Designing a minibinder against a COQ10 START domain protein

The target is Coenzyme Q-binding protein COQ10 START domain-containing protein.

Target sequence: MHRHVVTKVLPYTPDQLFELVGDVDAYPKFVPWITGMRTWNGRVDGAVSTVDAEAQVGFSFLREKFATRVRRDKDARSIDVSLLYGPFKRLNNGWRFMPEGDATRVEFVIEFAFKSALLDAMLAANVDRAAGKLIACFEARAQQLHGA

Starting binder sequence: KLNIKEIIVAIKFLLIFLKILFPDDDDFDDDDDGKEFYKFIDEMEKFFKKAFKKAKKDGDSEELEEVDDYYEFYKEFKKEILGLFKEFKKKKKQ

All structures and binding outcomes here are computed predictions, and none comes from an experiment.

1. Problem: Binder Lys12 forms a salt bridge with target Glu64, and binder Lys19 rests against target Phe59. How would binding shift with Lys12→Arg/Lys19→Tyr? Solution: It is predicted to strengthen, and this variant becomes the parent sequence. Arg12 keeps the bridge and adds a hydrogen bond to the backbone of target Arg63, while Tyr19 meets target Pro32, Trp33 and Phe59. A ring plausibly suits that aromatic patch, though either replacement could supply the gain.

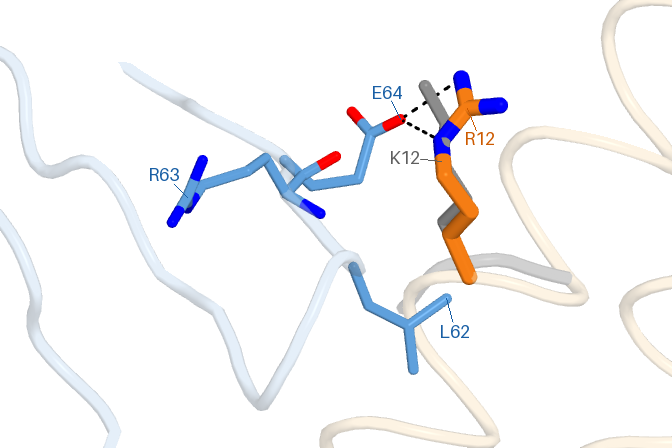
Lys12→Arg beside target Leu62, Arg63 and Glu64, with the old side chain gray, the new one orange and target residues blue. Here and below, any dashes link polar atoms that lie close in one sampled model; the text follows the consensus of the predictions, so the two can differ.

2. Problem: Binder Phe17 lies against target Leu123, Asn126 and Ala130, and binder Ile20 against target Trp33 and Ala130. Does Phe17→Arg/Ile20→Leu leave binding intact? Solution: No, predicted binding falls sharply. No reliable complex emerges, but burying arginine's charge against a largely nonpolar surface is a likely cost.

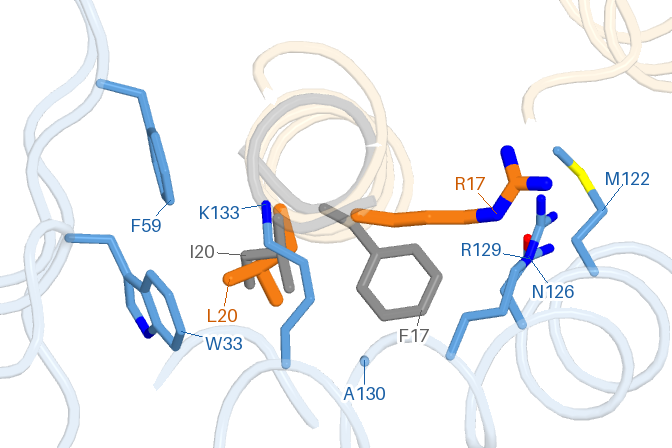
Phe17→Arg/Ile20→Leu with target Trp33, Asn126 and Ala130.

3. Problem: Binder Phe85 makes no lasting contact with the target. What is the binding consequence of Phe85→Leu? Solution: None, to a close approximation in the model, and the parent sequence stays. Leucine does not engage the target either, which may explain the tolerance.

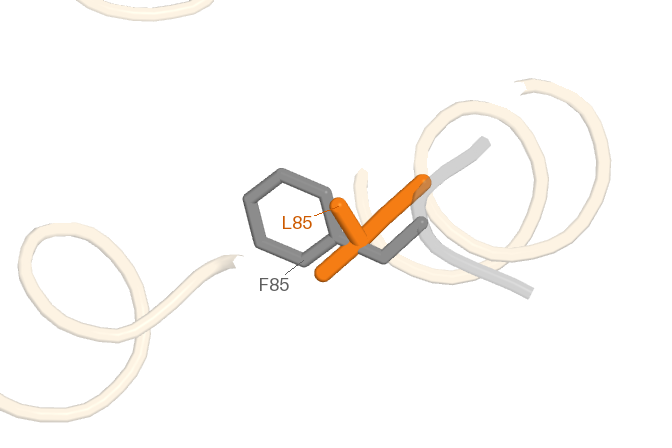
Phe85→Leu, with no target residue near enough to draw.

4. Problem: Binder Asp25, Phe37, Asp42 and Phe85 all lack stable target contacts. Does Asp25→Glu/Phe37→Leu/Asp42→Gly/Phe85→Leu strengthen, weaken or preserve binding? Solution: Strengthens, by this prediction, and all four replacements enter the parent sequence. Only Leu37 reaches the target, grazing its Asn126 and Arg129. Binder Ala10 and Phe47 now meet target Leu119, and binder Phe40 meets target Asn126. The third helix may settle more favorably, but no single replacement can be credited.

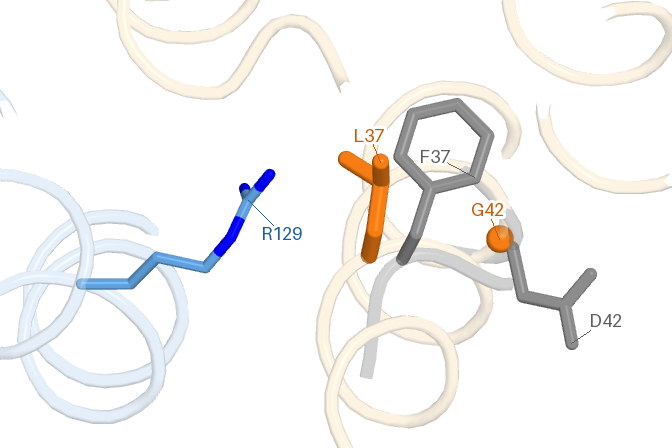
Phe37→Leu/Asp42→Gly with target Arg129.

5. Problem: Binder Leu2 touches target Lys115 and Ser116, and binder Phe73 covers target Phe59 through Leu62. Binder Glu36 and Leu37 skim the target helix around Asn126. How would binding shift with Leu2→Ala/Glu36→Arg/Leu37→Trp/Phe73→Gln? Solution: It is expected to weaken. Ala2 loses its contacts, Gln73 keeps only target Phe59, and Trp37 grazes target Arg129, whose positive charge now lies near binder Arg36. Lost nonpolar contact and charge repulsion may both contribute.

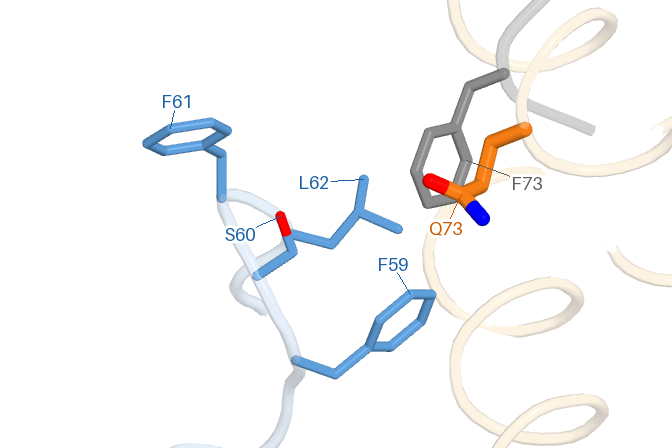
Phe73→Gln with target Phe59, Ser60, Phe61 and Leu62.

6. Problem: Binder Ile16 sits on target Val57, Gly58, Leu62 and Arg63, and binder Tyr19 on target Trp33 and Phe59. Binder Leu21 meets target Asn126, Arg129 and Ala130, while binder Glu36 skims the same helix. Does Ile16→Tyr/Tyr19→Gly/Leu21→Val/Glu36→Ile leave binding intact? Solution: No, modelled binding is severely impaired, with no dependable bound arrangement. Crowding at binder position 16 and lost surface at 19 and 21 are possible causes that cannot be separated.

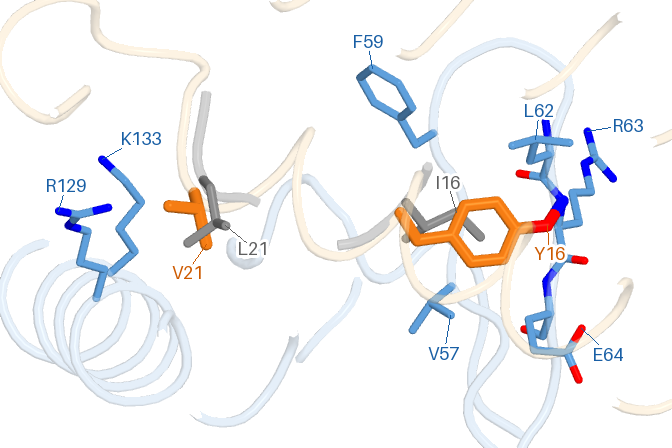
Ile16→Tyr/Leu21→Val with target Val57, Leu62, Arg63 and Arg129.

7. Problem: Binder Tyr70, in the fourth helix, leans on target Phe61 and Leu62. What is the binding consequence of Tyr70→Ile? Solution: Improvement, as computed, and Ile70 joins the parent sequence. It touches only target Leu62, so added contact does not explain the gain. A compact, nonpolar side chain may simply fit better here.

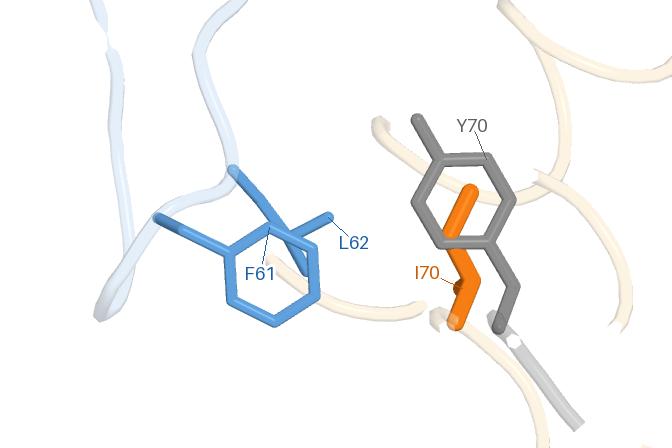
Tyr70→Ile with target Phe61 and Leu62.

8. Problem: Binder Leu2 touches target Lys115 and Ser116, and binder Glu36 grazes target Ala125 and Asn126. Binder Glu43 and Ile70 meet target Met122 and Leu62, respectively. Does Leu2→Phe/Glu36→Lys/Glu43→Lys/Ile70→Phe strengthen, weaken or preserve binding? Solution: Weakens it greatly, by this prediction. Phe2 loses target Lys115, Phe70 adds target Phe61, and binder Asp24 loses its salt bridge to target Lys133. Two charge reversals may sit poorly near that target helix's basic residues, though the new rings could also be responsible.

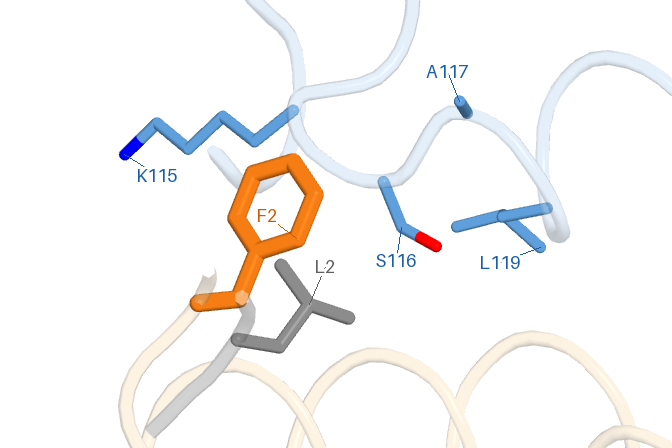
Leu2→Phe with target Lys115, Ser116, Ala117 and Leu119.

9. Problem: Binder Leu84, in the fourth helix, has no regular target partner. How would binding shift with Leu84→Lys? Solution: It is predicted to weaken. Lys84 also stays off the interface, yet target Lys133 loses a backbone hydrogen bond with binder Phe22 and its bridge to binder Asp24. The new charge may disturb the binder's own packing.

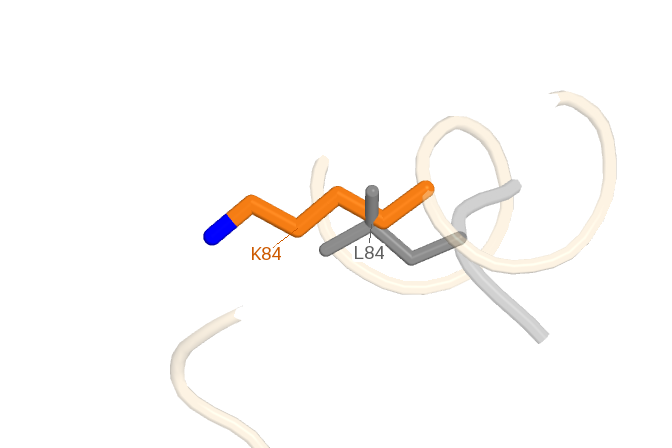
Leu84→Lys, with no target residue in drawing range.

10. Problem: Binder Leu14 nestles against target Leu119 and Met122, while binder Glu66 has no persistent target contact. Does Leu14→Met/Glu66→Leu leave binding intact? Solution: No, predicted binding is impaired. Met14 keeps both partners, but binder Leu2 loses target Ser116 and binder Phe47 loses target Leu118. These shifts do not reveal which replacement is responsible.

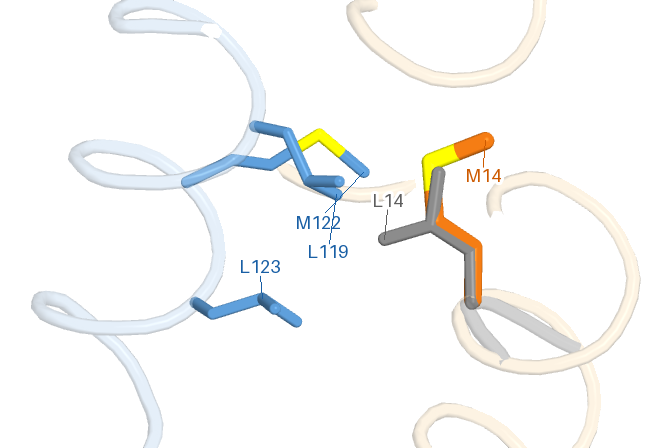
Leu14→Met with target Leu119, Met122 and Leu123.

11. Problem: Binder Ile81, in the fourth helix, makes no sustained target contact. In brief, what is the binding consequence of Ile81→Leu? Solution: A steep predicted decline. Leu81 stays off the target too. Binder Asp27 and Asp33 gain polar links to target Arg129, while binder Phe22 and Asp24 lose theirs to target Lys133, and binder Tyr19 leaves target Pro32. Different branching may reshape the helical bundle and so alter the interface indirectly.

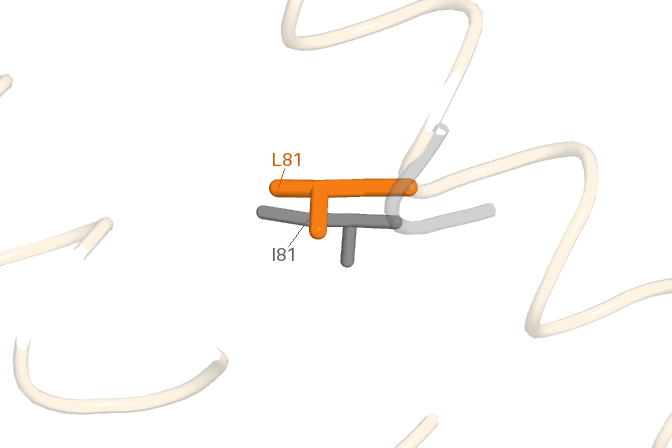
Ile81→Leu, with no target residue close enough to show.

12. Problem: Binder Phe40, in the third helix, presses against target Met122 and Asn126. Does Phe40→Met strengthen, weaken or preserve binding? Solution: Weakens, by this computed estimate. Met40 retains only target Met122, suggesting that a broad ring spans the two residues better than a slender, flexible chain.

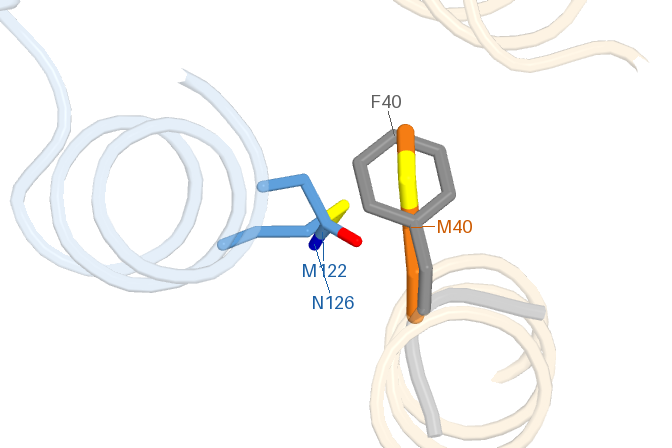
Phe40→Met with target Met122 and Asn126.

13. Problem: Binder Glu36 only brushes target Ala125 and Asn126. How would binding shift with Glu36→Lys alone? Solution: It is expected to stay about the same, and the parent sequence is kept. Lys36 makes the same glancing contacts, so this peripheral site seems to accept either charge. This replacement by itself is unlikely to explain variant 8.

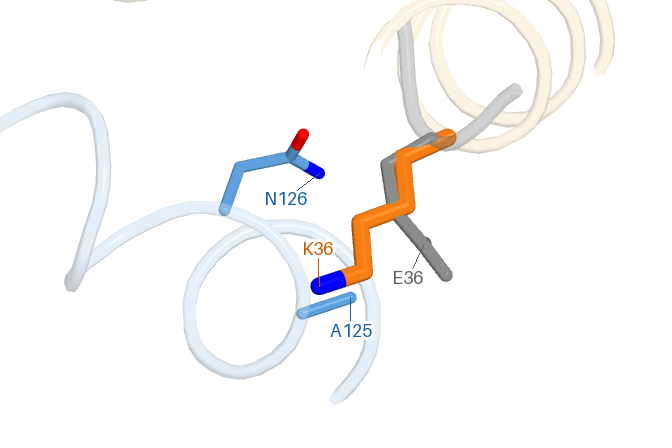
Glu36→Lys with target Ala125 and Asn126.

14. Problem: Binder Phe17, in the first helix, contacts target Leu123, Asn126 and Ala130. Does Phe17→Ala leave binding intact? Solution: No, computed binding drops heavily. Ala17 scarcely reaches target Leu123, and salt bridges vanish between binder Asp24 and target Lys133 and between binder Asp27 and target Arg129. Removing the ring probably leaves a gap in the middle of the interface.

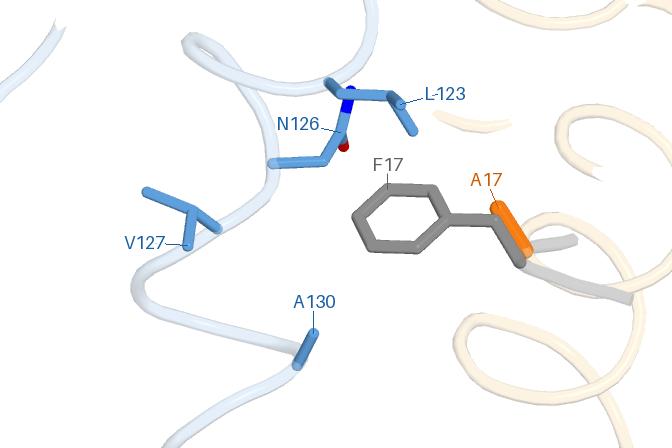
Phe17→Ala with target Leu123, Asn126, Val127 and Ala130.

15. Problem: Binder Ala10 touches target Leu119, and binder Leu14 touches target Leu119 and Met122. What is the binding consequence of Ala10→Leu/Leu14→Met? Solution: Decline, as modelled. Leu10 adds target Phe114 and Met14 keeps its partners, but binder Met44 and Phe47 lose target Met122 and Leu118, respectively. Extra bulk may displace the third helix, although Met14, shared with variant 10, is also suspect.

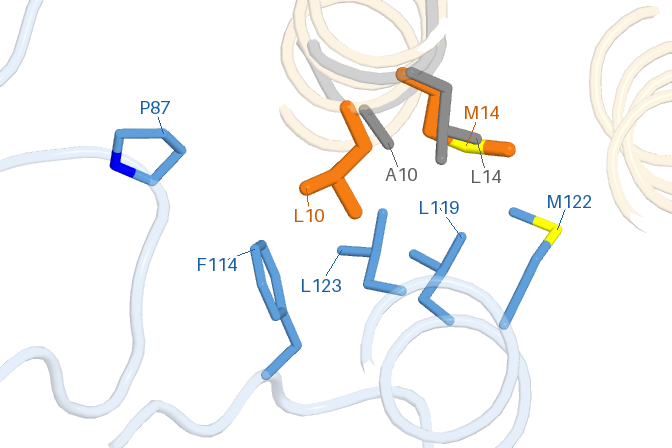
Ala10→Leu/Leu14→Met with target Phe114, Leu119 and Met122.

16. Problem: Binder Glu43 lies alongside target Met122. Does Glu43→Leu strengthen, weaken or preserve binding? Solution: Weakens, by this prediction. Leu43 reaches target Leu118 as well, but binder Leu14 loses target Met122 and binder Tyr19 loses target Pro32. The added nonpolar contact may come at the expense of the first helix's fit.

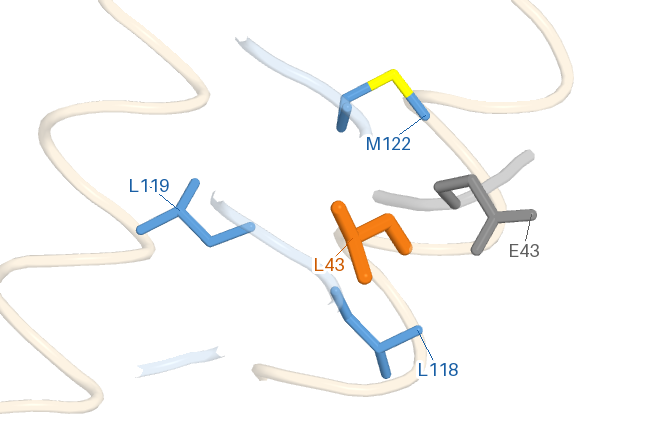
Glu43→Leu with target Leu118, Leu119 and Met122.

17. Problem: Binder Leu14 meets target Leu119 and Met122. Binder Leu21 rests on target Asn126, Arg129 and Ala130, with a backbone hydrogen bond to that arginine. How would binding shift with Leu14→Met/Leu21→Ala? Solution: It is predicted to weaken drastically. Met14 holds its contacts and Ala21 keeps the hydrogen bond, but its packing shrinks to target Asn126. The fall exceeds those of the other Met14 variants, which implicates the shortened side chain without isolating it.

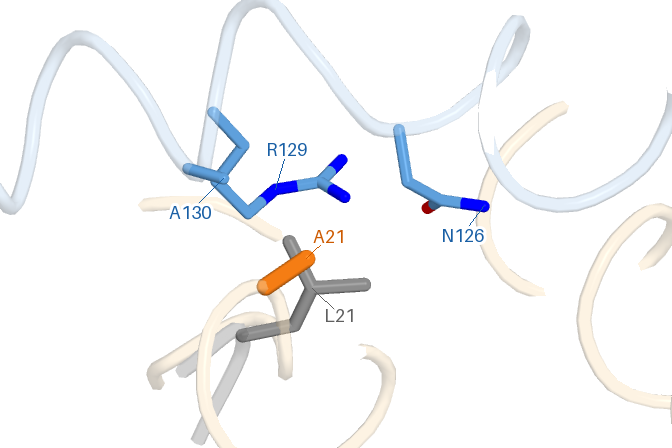
Leu21→Ala with target Asn126, Arg129 and Ala130.

18. Problem: Binder Arg12 pairs with target Glu64, and binder Leu15 touches target Leu62. Binder Glu43 meets target Met122, and binder Phe47 covers target Leu118 and Leu119. Does Arg12→Glu/Leu15→Tyr/Glu43→Tyr/Phe47→Ile leave binding intact? Solution: No, predicted binding is far poorer, and the binder cannot be placed with confidence. Repulsion between binder Glu12 and target Glu64 is a plausible cause, though the other replacements may contribute.

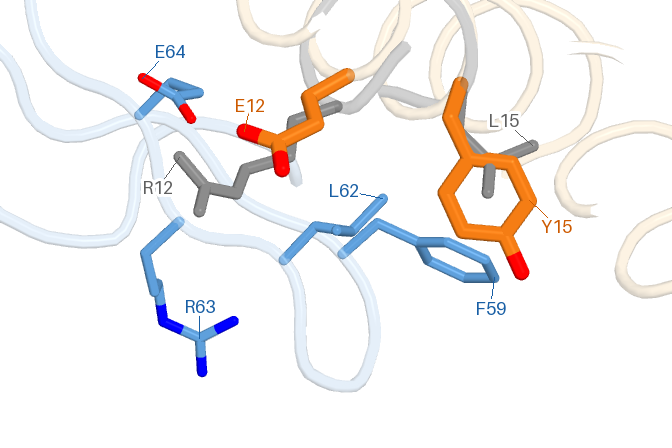
Arg12→Glu/Leu15→Tyr with target Phe59, Leu62, Arg63 and Glu64.

The best design is variant 7, which carries Lys12→Arg/Lys19→Tyr/Asp25→Glu/Phe37→Leu/Asp42→Gly/Tyr70→Ile/Phe85→Leu. Its interface is modelled with confidence, and it is predicted to bind far better than the starting binder.

Final binder sequence: KLNIKEIIVAIRFLLIFLYILFPDEDDFDDDDDGKELYKFIGEMEKFFKKAFKKAKKDGDSEELEEVDDIYEFYKEFKKEILGLLKEFKKKKKQ

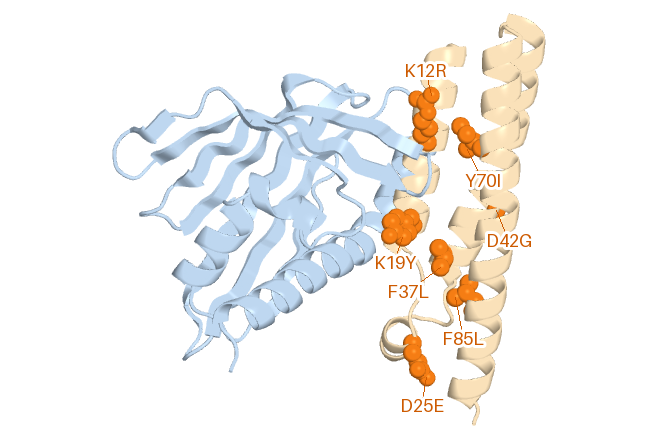
The final complex, with the target pale blue, the binder pale orange and side chains that differ from the start as orange spheres.

The predictions favor a largely nonpolar face on the binder's first helix. Its Leu14, Phe17 and Leu21 line the target helix from Leu119 to Ala130, with the clearest evidence for a large ring at 17. Binder Phe13 covers target Pro87 and Phe88, and binder Ile16 covers target Val57 and Leu62. Binder Arg12 opposite target Glu64 and binder Tyr19 beside target Trp33 and Phe59 are favored as a pair.

Around this core, the models prefer the binder's aromatic Phe40 and acidic Glu43 near target Met122, and its compact Ile70 and aromatic Phe73 near target Leu62. Binder Asp24 and Asp27 complement the target's basic patch at Arg129 and Lys133. The predictions argue against shrinking or charging the central nonpolar residues, facing target Glu64 with an acid, or adding bulk merely to gain contacts. They also favor keeping binder Ile81 and Leu84, which appear to support the interface without lying in it.